Biochemist: The target is a bacteriophage CI repressor N-terminal domain-containing protein, and the binder is a 93-residue minibinder.

Target: MDIIKKIKMAIAYSEITQGELASRMNMSPQAFSQRMKTGKFSSDDLDKIAEALGAEFSFKIKFPDGTEI

Starting binder: SELGEAKRRLSEAQQNGFSGPDRLLRLVARVVPHATRREALRLLDGGINVVEQIEALAEEEGFRPVARRARSARRRLREMRRDVRRGRAALAQ

Predicted complex (target, then binder):
């Protein structure tokens, strides 16, 4: 799934605006908007987004043999 | 002011294309009664476009709670648009 699409869904589900999310993260609206355009979110950015929404972020790396980390 | 904040939030949501569908409906509903007919129709068209994007994405992702809310908000916004069109025509007599 596209990370930008997932963040859009999280914003919609939370019934807030993108600007409100940026504010909760202590991130300028301009900086957040740039990340939404490029998709260049750091793991710290994603953790802050989840925290601002009262949620948790996680991801997995799955290898062909079925191993996950 | 509360109206001024609502207009700012609405403009932000429409510019970025992302907002909670119920939040967007409330923002539009708060601004429309204080707008000219032309401005109200512009705001409603923009709101409908945003909510349709949210609905489409939620359906693509299989996320029914957001899809349902977006569909409901779209219907409400379209009803408001109809009322503005009819009410302005009736009041302009």
């Amino acid at each position: 799934m596209d990370i930008i699409k997932k963040i859009k869904m999280a914003i919609a589900y939370s019934e807030i605006t993108q600007g409100e999310l940026a504010s909760r993260m202590n991130m300028s609206p301009q900086a957040f908007s740039q990340r939404m355009k490029t998709g260049k979110f750091s793991s710290d950015d994603l953790d802050k987004i989840a925290e601002a929404l009262g949620a948790e972020f996680s991801f997995k790396i799955k290898f062909p043999d079925g191993t996950e980390i | 002011s509360e109206l001024g904040e609502a207009k700012r939030r609405l403009s932000e949501a429409q510019q970025n294309g992302f907002s909670g569908p119920d939040r967007l409906l409330r923002l539009v509903a708060r601004v429309v009664p204080h707008a000219t007919r032309r401005e109200a129709l512009r705001l409603l068209d923009g709101g409908i476009n945003v909510v349709e994007q949210i609905e489409a994405l939620a359906e693509e992702e299989g996320f029914r709670p957001v899809a349902r809310r977006a569909r409901s908000a779209r219907r409400r916004l379209r009803e408001m648009r109809r009322d503005v069109r009819r009410g302005r025509a009736a009041l302009a007599q």

How do they fit together?

Structural biologist: The structures, and every verdict on binding, are computed rather than measured. Binder Leu57, Ala58, Phe63 and Val66 cover a target helix bearing Lys5, Lys8, Met9, Ala12 and Tyr13. Binder residues 20 to 23 follow the adjoining target loop, hydrogen-bonding to Glu15 and Ile16, while binder Arg69 reaches target Tyr13 and Glu15.

Biochemist: Tell me whether Pro21Tyr, Ala58Phe and Arg69Ile together improve or worsen predicted binding.

Structural biologist: They worsen it greatly, leaving no reliable pose. In the parent sequence, Pro21 rests on target Ala12 and Ala58 on target Met9, where aromatic rings may not fit. Isoleucine also cannot reproduce Arg69's salt bridge to target Glu15. Any of these could be responsible.

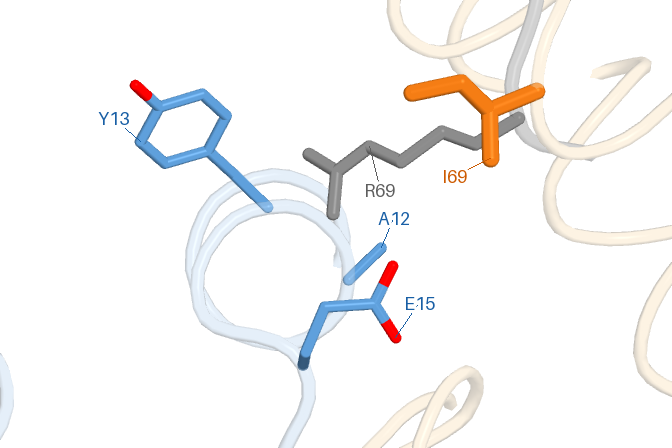
Arg69Ile overlaid on the parent's pose near target Ala12, Tyr13 and Glu15, with the old side chain gray, the new one orange and target residues blue. Each close-up shows one of several predicted models, with close polar atoms joined by dashes; the discussion ignores those that don't recur across predictions.

Biochemist: Which word suits predicted binding with Phe18Lys, stronger or weaker?

Structural biologist: Weaker. Phe18, in a binder loop, lies against target Lys8, and the variant has no dependable placement. Putting one positive charge beside another is a plausible cause.

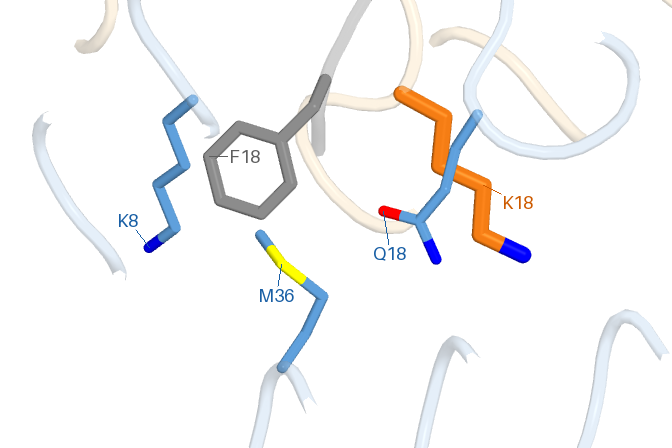
Phe18Lys with target Lys8, Gln18 and Met36.

Biochemist: If we introduced Asn16Phe, Phe63Tyr and Arg69Leu, should we expect improvement?

Structural biologist: No, expect a steep decline. Binder Asn16 touches target Gln18, and binder Phe63 touches target Tyr13. The mutations add bulk at the first site and a hydroxyl at the second, while removing Arg69's polar bonds. With no convincing pose, I can't separate their effects.

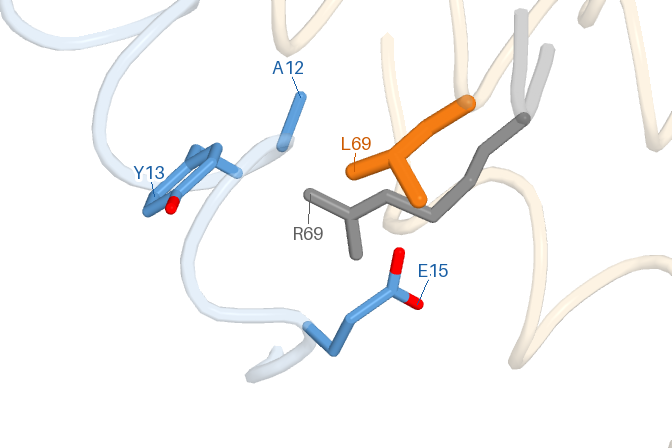
Arg69Leu with target Ala12, Tyr13 and Glu15.

Biochemist: Is a design with Arg9Tyr, Pro21Arg and Ile54Val predicted to bind less well than the parent sequence?

Structural biologist: Yes, far less well, and its position is uncertain. Tyrosine cannot keep binder Arg9's salt bridge to target Glu20, and a long, charged arginine may suit target Ala12 poorly compared with compact Pro21. Binder Ile54 only grazes the target, though that doesn't clear its mutation.

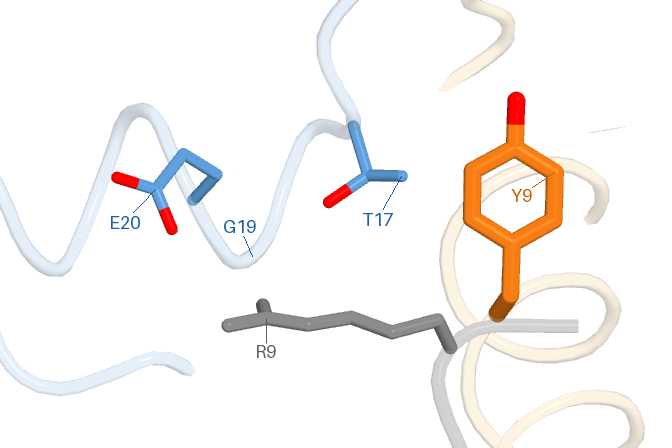
Arg9Tyr overlaid on the parent's pose near target Thr17, Gly19 and Glu20.

Biochemist: I'm deciding whether to order Asp22Gln. How does its predicted binding compare?

Structural biologist: It's better. Asp22, in the binder's second helix, makes a backbone hydrogen bond with target Glu15 but also brings a negative charge close to it. Neutral glutamine keeps the bond and the packing, probably relieving repulsion. Binder Asn16 and Arg69 lose some packing, yet this becomes the parent sequence.

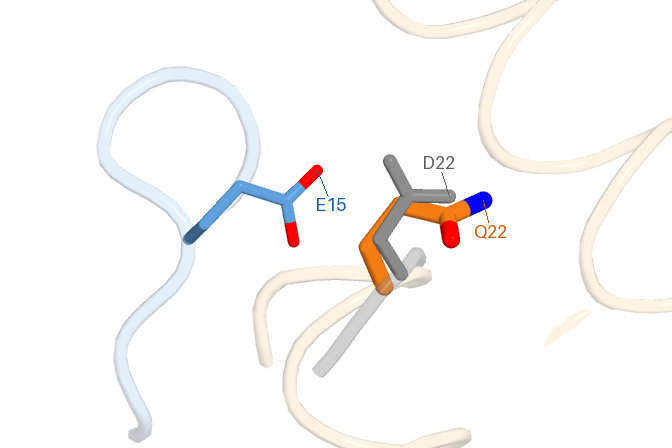
Asp22Gln with target Glu15.

Biochemist: Do Glu12Arg, Ile54Ser and Glu60Gly leave modelled binding better or worse?

Structural biologist: Much worse, with no settled pose. Binder Glu12 hydrogen-bonds to the backbone of target Gly19, and binder Glu60 pairs with target Lys5. Both acids disappear, while serine at 54 and glycine at 60 could also destabilize the binder's third helix.

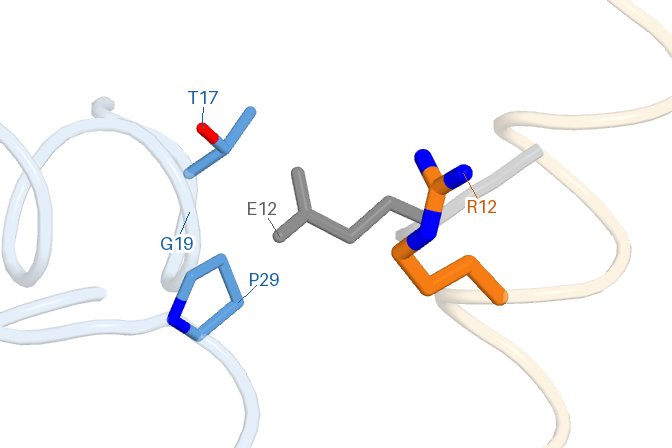
Glu12Arg with target Thr17, Gly19 and Pro29.

Biochemist: Stronger or weaker in the predictions: Phe18Gln with Glu61Leu and Val66Trp?

Structural biologist: Far weaker, and the binder can't be placed reliably. In the parent sequence, Phe18 meets target Lys8 and Ile11, Glu61 pairs with target Lys5, and Val66 sits against target Ala12 and Tyr13. Losing the charge pair or squeezing in tryptophan might matter, but no mutation is isolated.

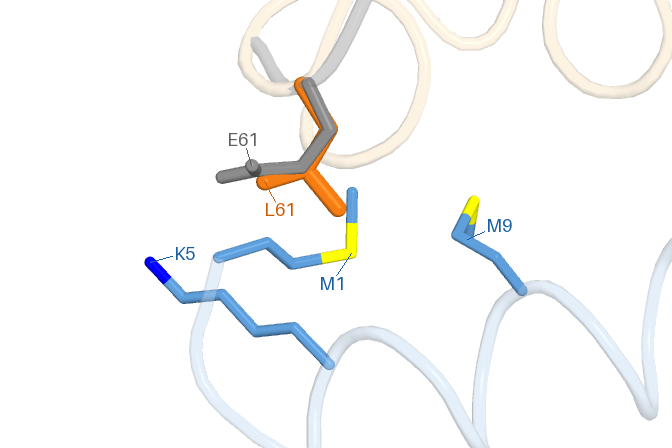
Glu61Leu overlaid on the parent's pose near target Met1, Lys5 and Met9.

Biochemist: Should we expect a gain from Gln22His, Arg23Tyr and Glu61Lys?

Structural biologist: No, expect a large drop. Histidine preserves Gln22's contacts with target Glu15. Tyr23 keeps its backbone bond there, but trades packing on target Glu15 and Ile16 for Thr17 and loses the salt bridge to target Glu20. Binder Lys61 pairs with target Asp2, yet lies against target Lys5, formerly Glu61's partner. That charge reversal may contribute.

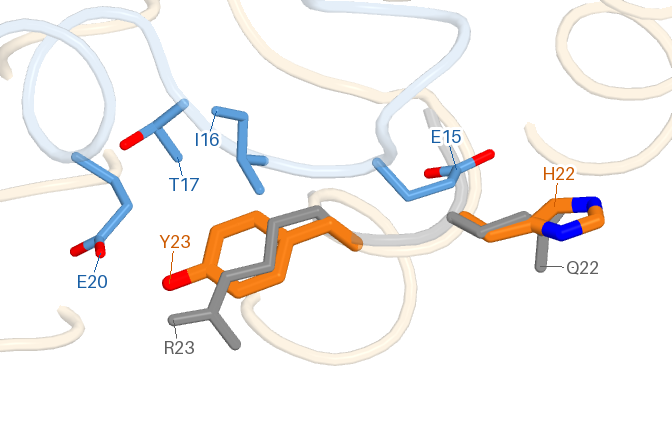
Arg23Tyr and Gln22His with target Glu15, Ile16, Thr17 and Glu20.

Biochemist: Does Phe18Glu reduce predicted binding?

Structural biologist: No, it's about equal. Glutamate still contacts target Lys8 and Ile11, and backbone hydrogen bonding to target Gln18 appears. The ring therefore seems dispensable, and the contrast with lysine fits the idea that positive charge is unwelcome here. Without a gain, the parent sequence keeps Phe18.

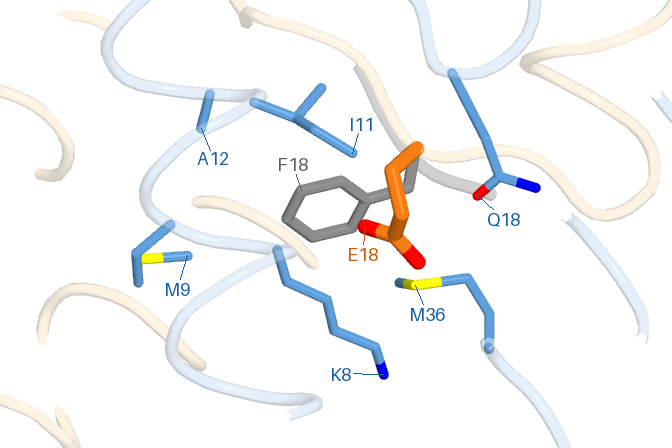
Phe18Glu with target Lys8, Met9, Ile11, Ala12, Gln18 and Met36.

Biochemist: Before ordering Glu12Asp with Asn16Thr and Ser19Ala, what should I expect of its binding?

Structural biologist: It's predicted to improve, and all three mutations carry forward. Binder Thr16 packs against target Gln18, which Asn16 had only brushed in the parent sequence. Binder Ala19 touches target Thr17 as serine did, while the shorter Asp12 loses the bond to target Gly19 in this model. Threonine's closer fit may help, but the credit belongs to the set.

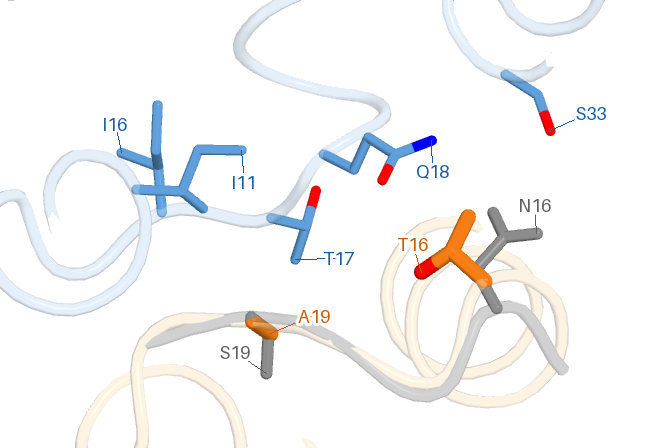
Ser19Ala and Asn16Thr with target Ile11, Ile16, Thr17, Gln18 and Ser33.

Biochemist: Tell me where Arg69Val leaves predicted binding relative to that new parent sequence.

Structural biologist: Worse off. From the binder's fourth helix, Arg69 lies against target Tyr13, hydrogen-bonds to its backbone and forms a salt bridge with target Glu15. Short, uncharged valine merely skims Glu15, and binder Pro21 loses contact with that glutamate too.

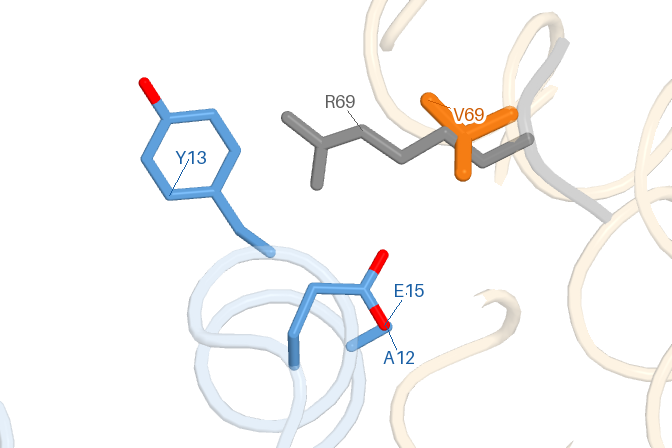
Arg69Val with target Ala12, Tyr13 and Glu15.

Biochemist: And Arg69Lys, is it modelled as stronger or weaker?

Structural biologist: Weaker. Lysine keeps the charge but hardly reaches target Tyr13 or Glu15. Binder Pro65 gains contact with Tyr13, while binder Phe18 leaves target Met9 and Ala12. I infer that arginine's reach and broad hydrogen-bonding tip matter, beyond charge alone.

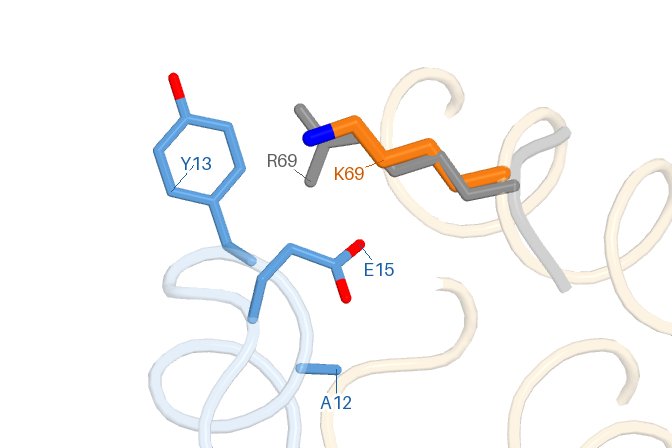
Arg69Lys with target Ala12, Tyr13 and Glu15.

Biochemist: If we introduced Phe63Val, would we expect better binding?

Structural biologist: Yes, improvement is expected, and we keep it. Phe63, in the loop before the binder's fourth helix, touches target Met9 and Tyr13. Valine retains only Met9, but binder Pro65 now meets target Tyr13, binder Phe18 meets target Ile11, and binder Glu61 packs against target Lys5. The smaller side chain may let these neighbors settle closer.

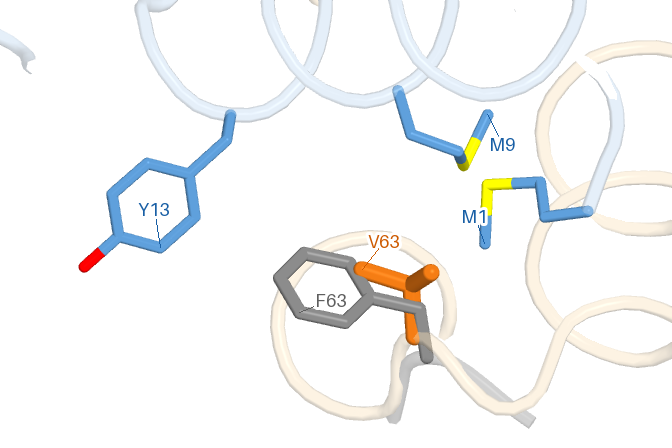
Phe63Val with target Met1, Met9 and Tyr13.

Biochemist: Would Leu10Val, Phe18Thr and Arg23Leu be predicted to bind less well?

Structural biologist: No, better, so this becomes the parent sequence. Binder position 10 has no consistent target contact either way. Binder Thr18 keeps target Lys8 and Ile11 but releases Met9 and Ala12. Binder Leu23 preserves the backbone bond to target Glu15 and packing on Glu15 and Ile16. The salt bridges from binder positions 9 and 23 to target Glu20 disappear, as does a bond from binder Asp12 to target Thr17. These contacts don't explain the gain.

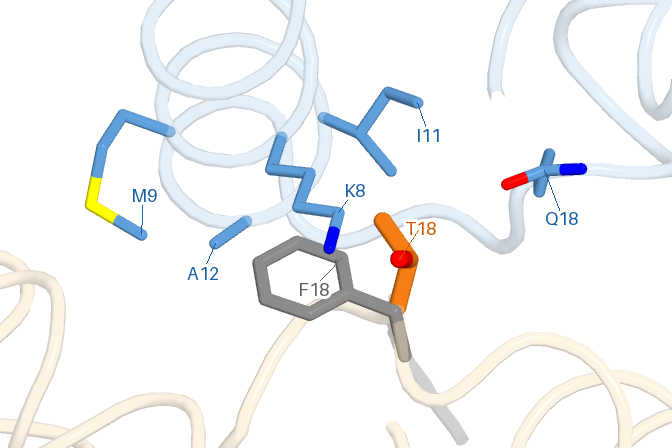
Phe18Thr with target Lys8, Met9, Ile11, Ala12 and Gln18.

Biochemist: I'm weighing an order for Ala19Val, Gly20Ile and Arg69Tyr. Is predicted binding better or worse?

Structural biologist: Far worse, with no trustworthy pose. Binder Ala19 lightly touches target Ile11, Ala12, Ile16 and Thr17, and binder Gly20 bonds backbone to backbone with target Ile16. Branched side chains could crowd or distort this loop. Arg69 is lost as well, so the cause remains ambiguous.

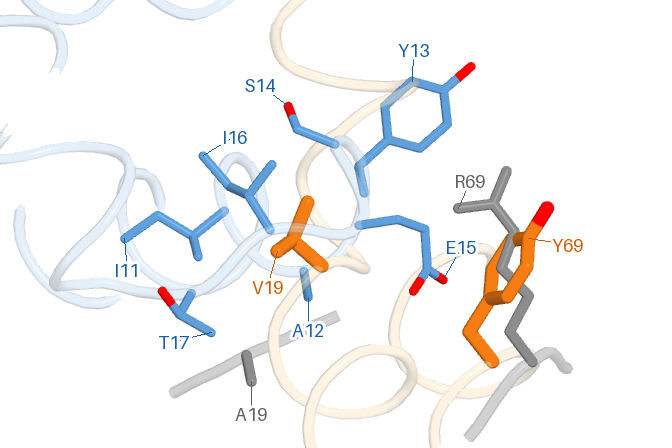
Arg69Tyr and Ala19Val overlaid on the parent's pose near target Ala12, Tyr13, Glu15, Ile16 and Thr17.

Biochemist: Tell me whether Leu57Tyr helps or hurts predicted binding.

Structural biologist: It hurts. Leu57, in the binder's third helix, nestles among target Lys5, Lys8 and Met9. Tyrosine keeps the latter two but loses Lys5. Binder Glu61's salt bridge to that lysine also goes, along with binder Val66's contact with target Met9, suggesting the larger ring disturbs the surrounding fit.

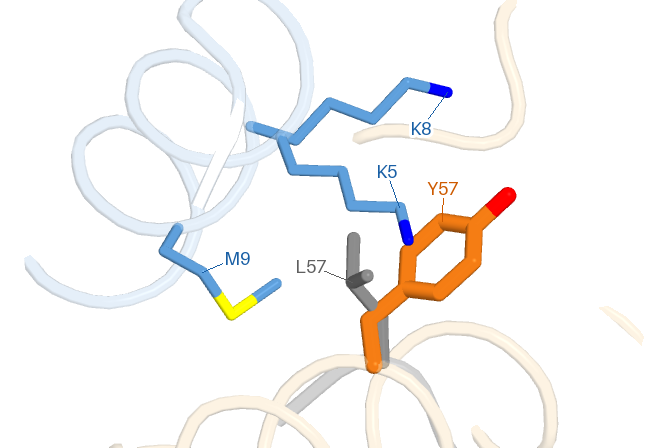
Leu57Tyr with target Lys5, Lys8 and Met9.

Biochemist: Which design comes out best overall?

Structural biologist: The one carrying Leu10Val, Glu12Asp, Asn16Thr, Phe18Thr, Ser19Ala, Asp22Gln, Arg23Leu and Phe63Val. It is predicted to bind far better than the starting design, with a confidently modelled interface in which binder Asp12 does reach the backbone of target Gly19.

Final binder: SELGEAKRRVSDAQQTGTAGPQLLLRLVARVVPHATRREALRLLDGGINVVEQIEALAEEEGVRPVARRARSARRRLREMRRDVRRGRAALAQ

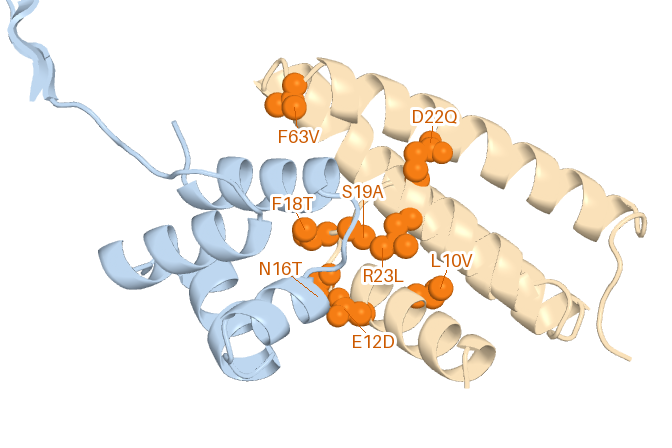
The final complex, with the target pale blue, the binder pale orange and side chains that differ from the start as orange spheres.

Biochemist: What does this target want from a binder?

Structural biologist: The predictions favor modest nonpolar side chains over the target's Met9, Ala12 and Tyr13 patch, supplied by binder Pro21, Leu57, Ala58, Val63, Pro65 and Val66. Valine does better than phenylalanine at 63, and leucine better than tyrosine at 57. Beside that patch, the acids at binder 60 and 61 complement target Lys5.

Along the target loop, they favor backbone hydrogen bonds from binder Gly20 to target Ile16 and from binder residues 22 and 23 to target Glu15. That glutamate prefers neutral glutamine to aspartate at binder 22, and arginine at binder 69, which also engages target Tyr13. Threonines at binder 16 and 18 and leucine at 23 fit, though they arrived in combinations, and salt bridges to target Glu20 appear optional.

The predictions argue against replacing Arg69, even with lysine, against placing like charges beside target Glu15 or Lys8, and against bulky rings near target Met9.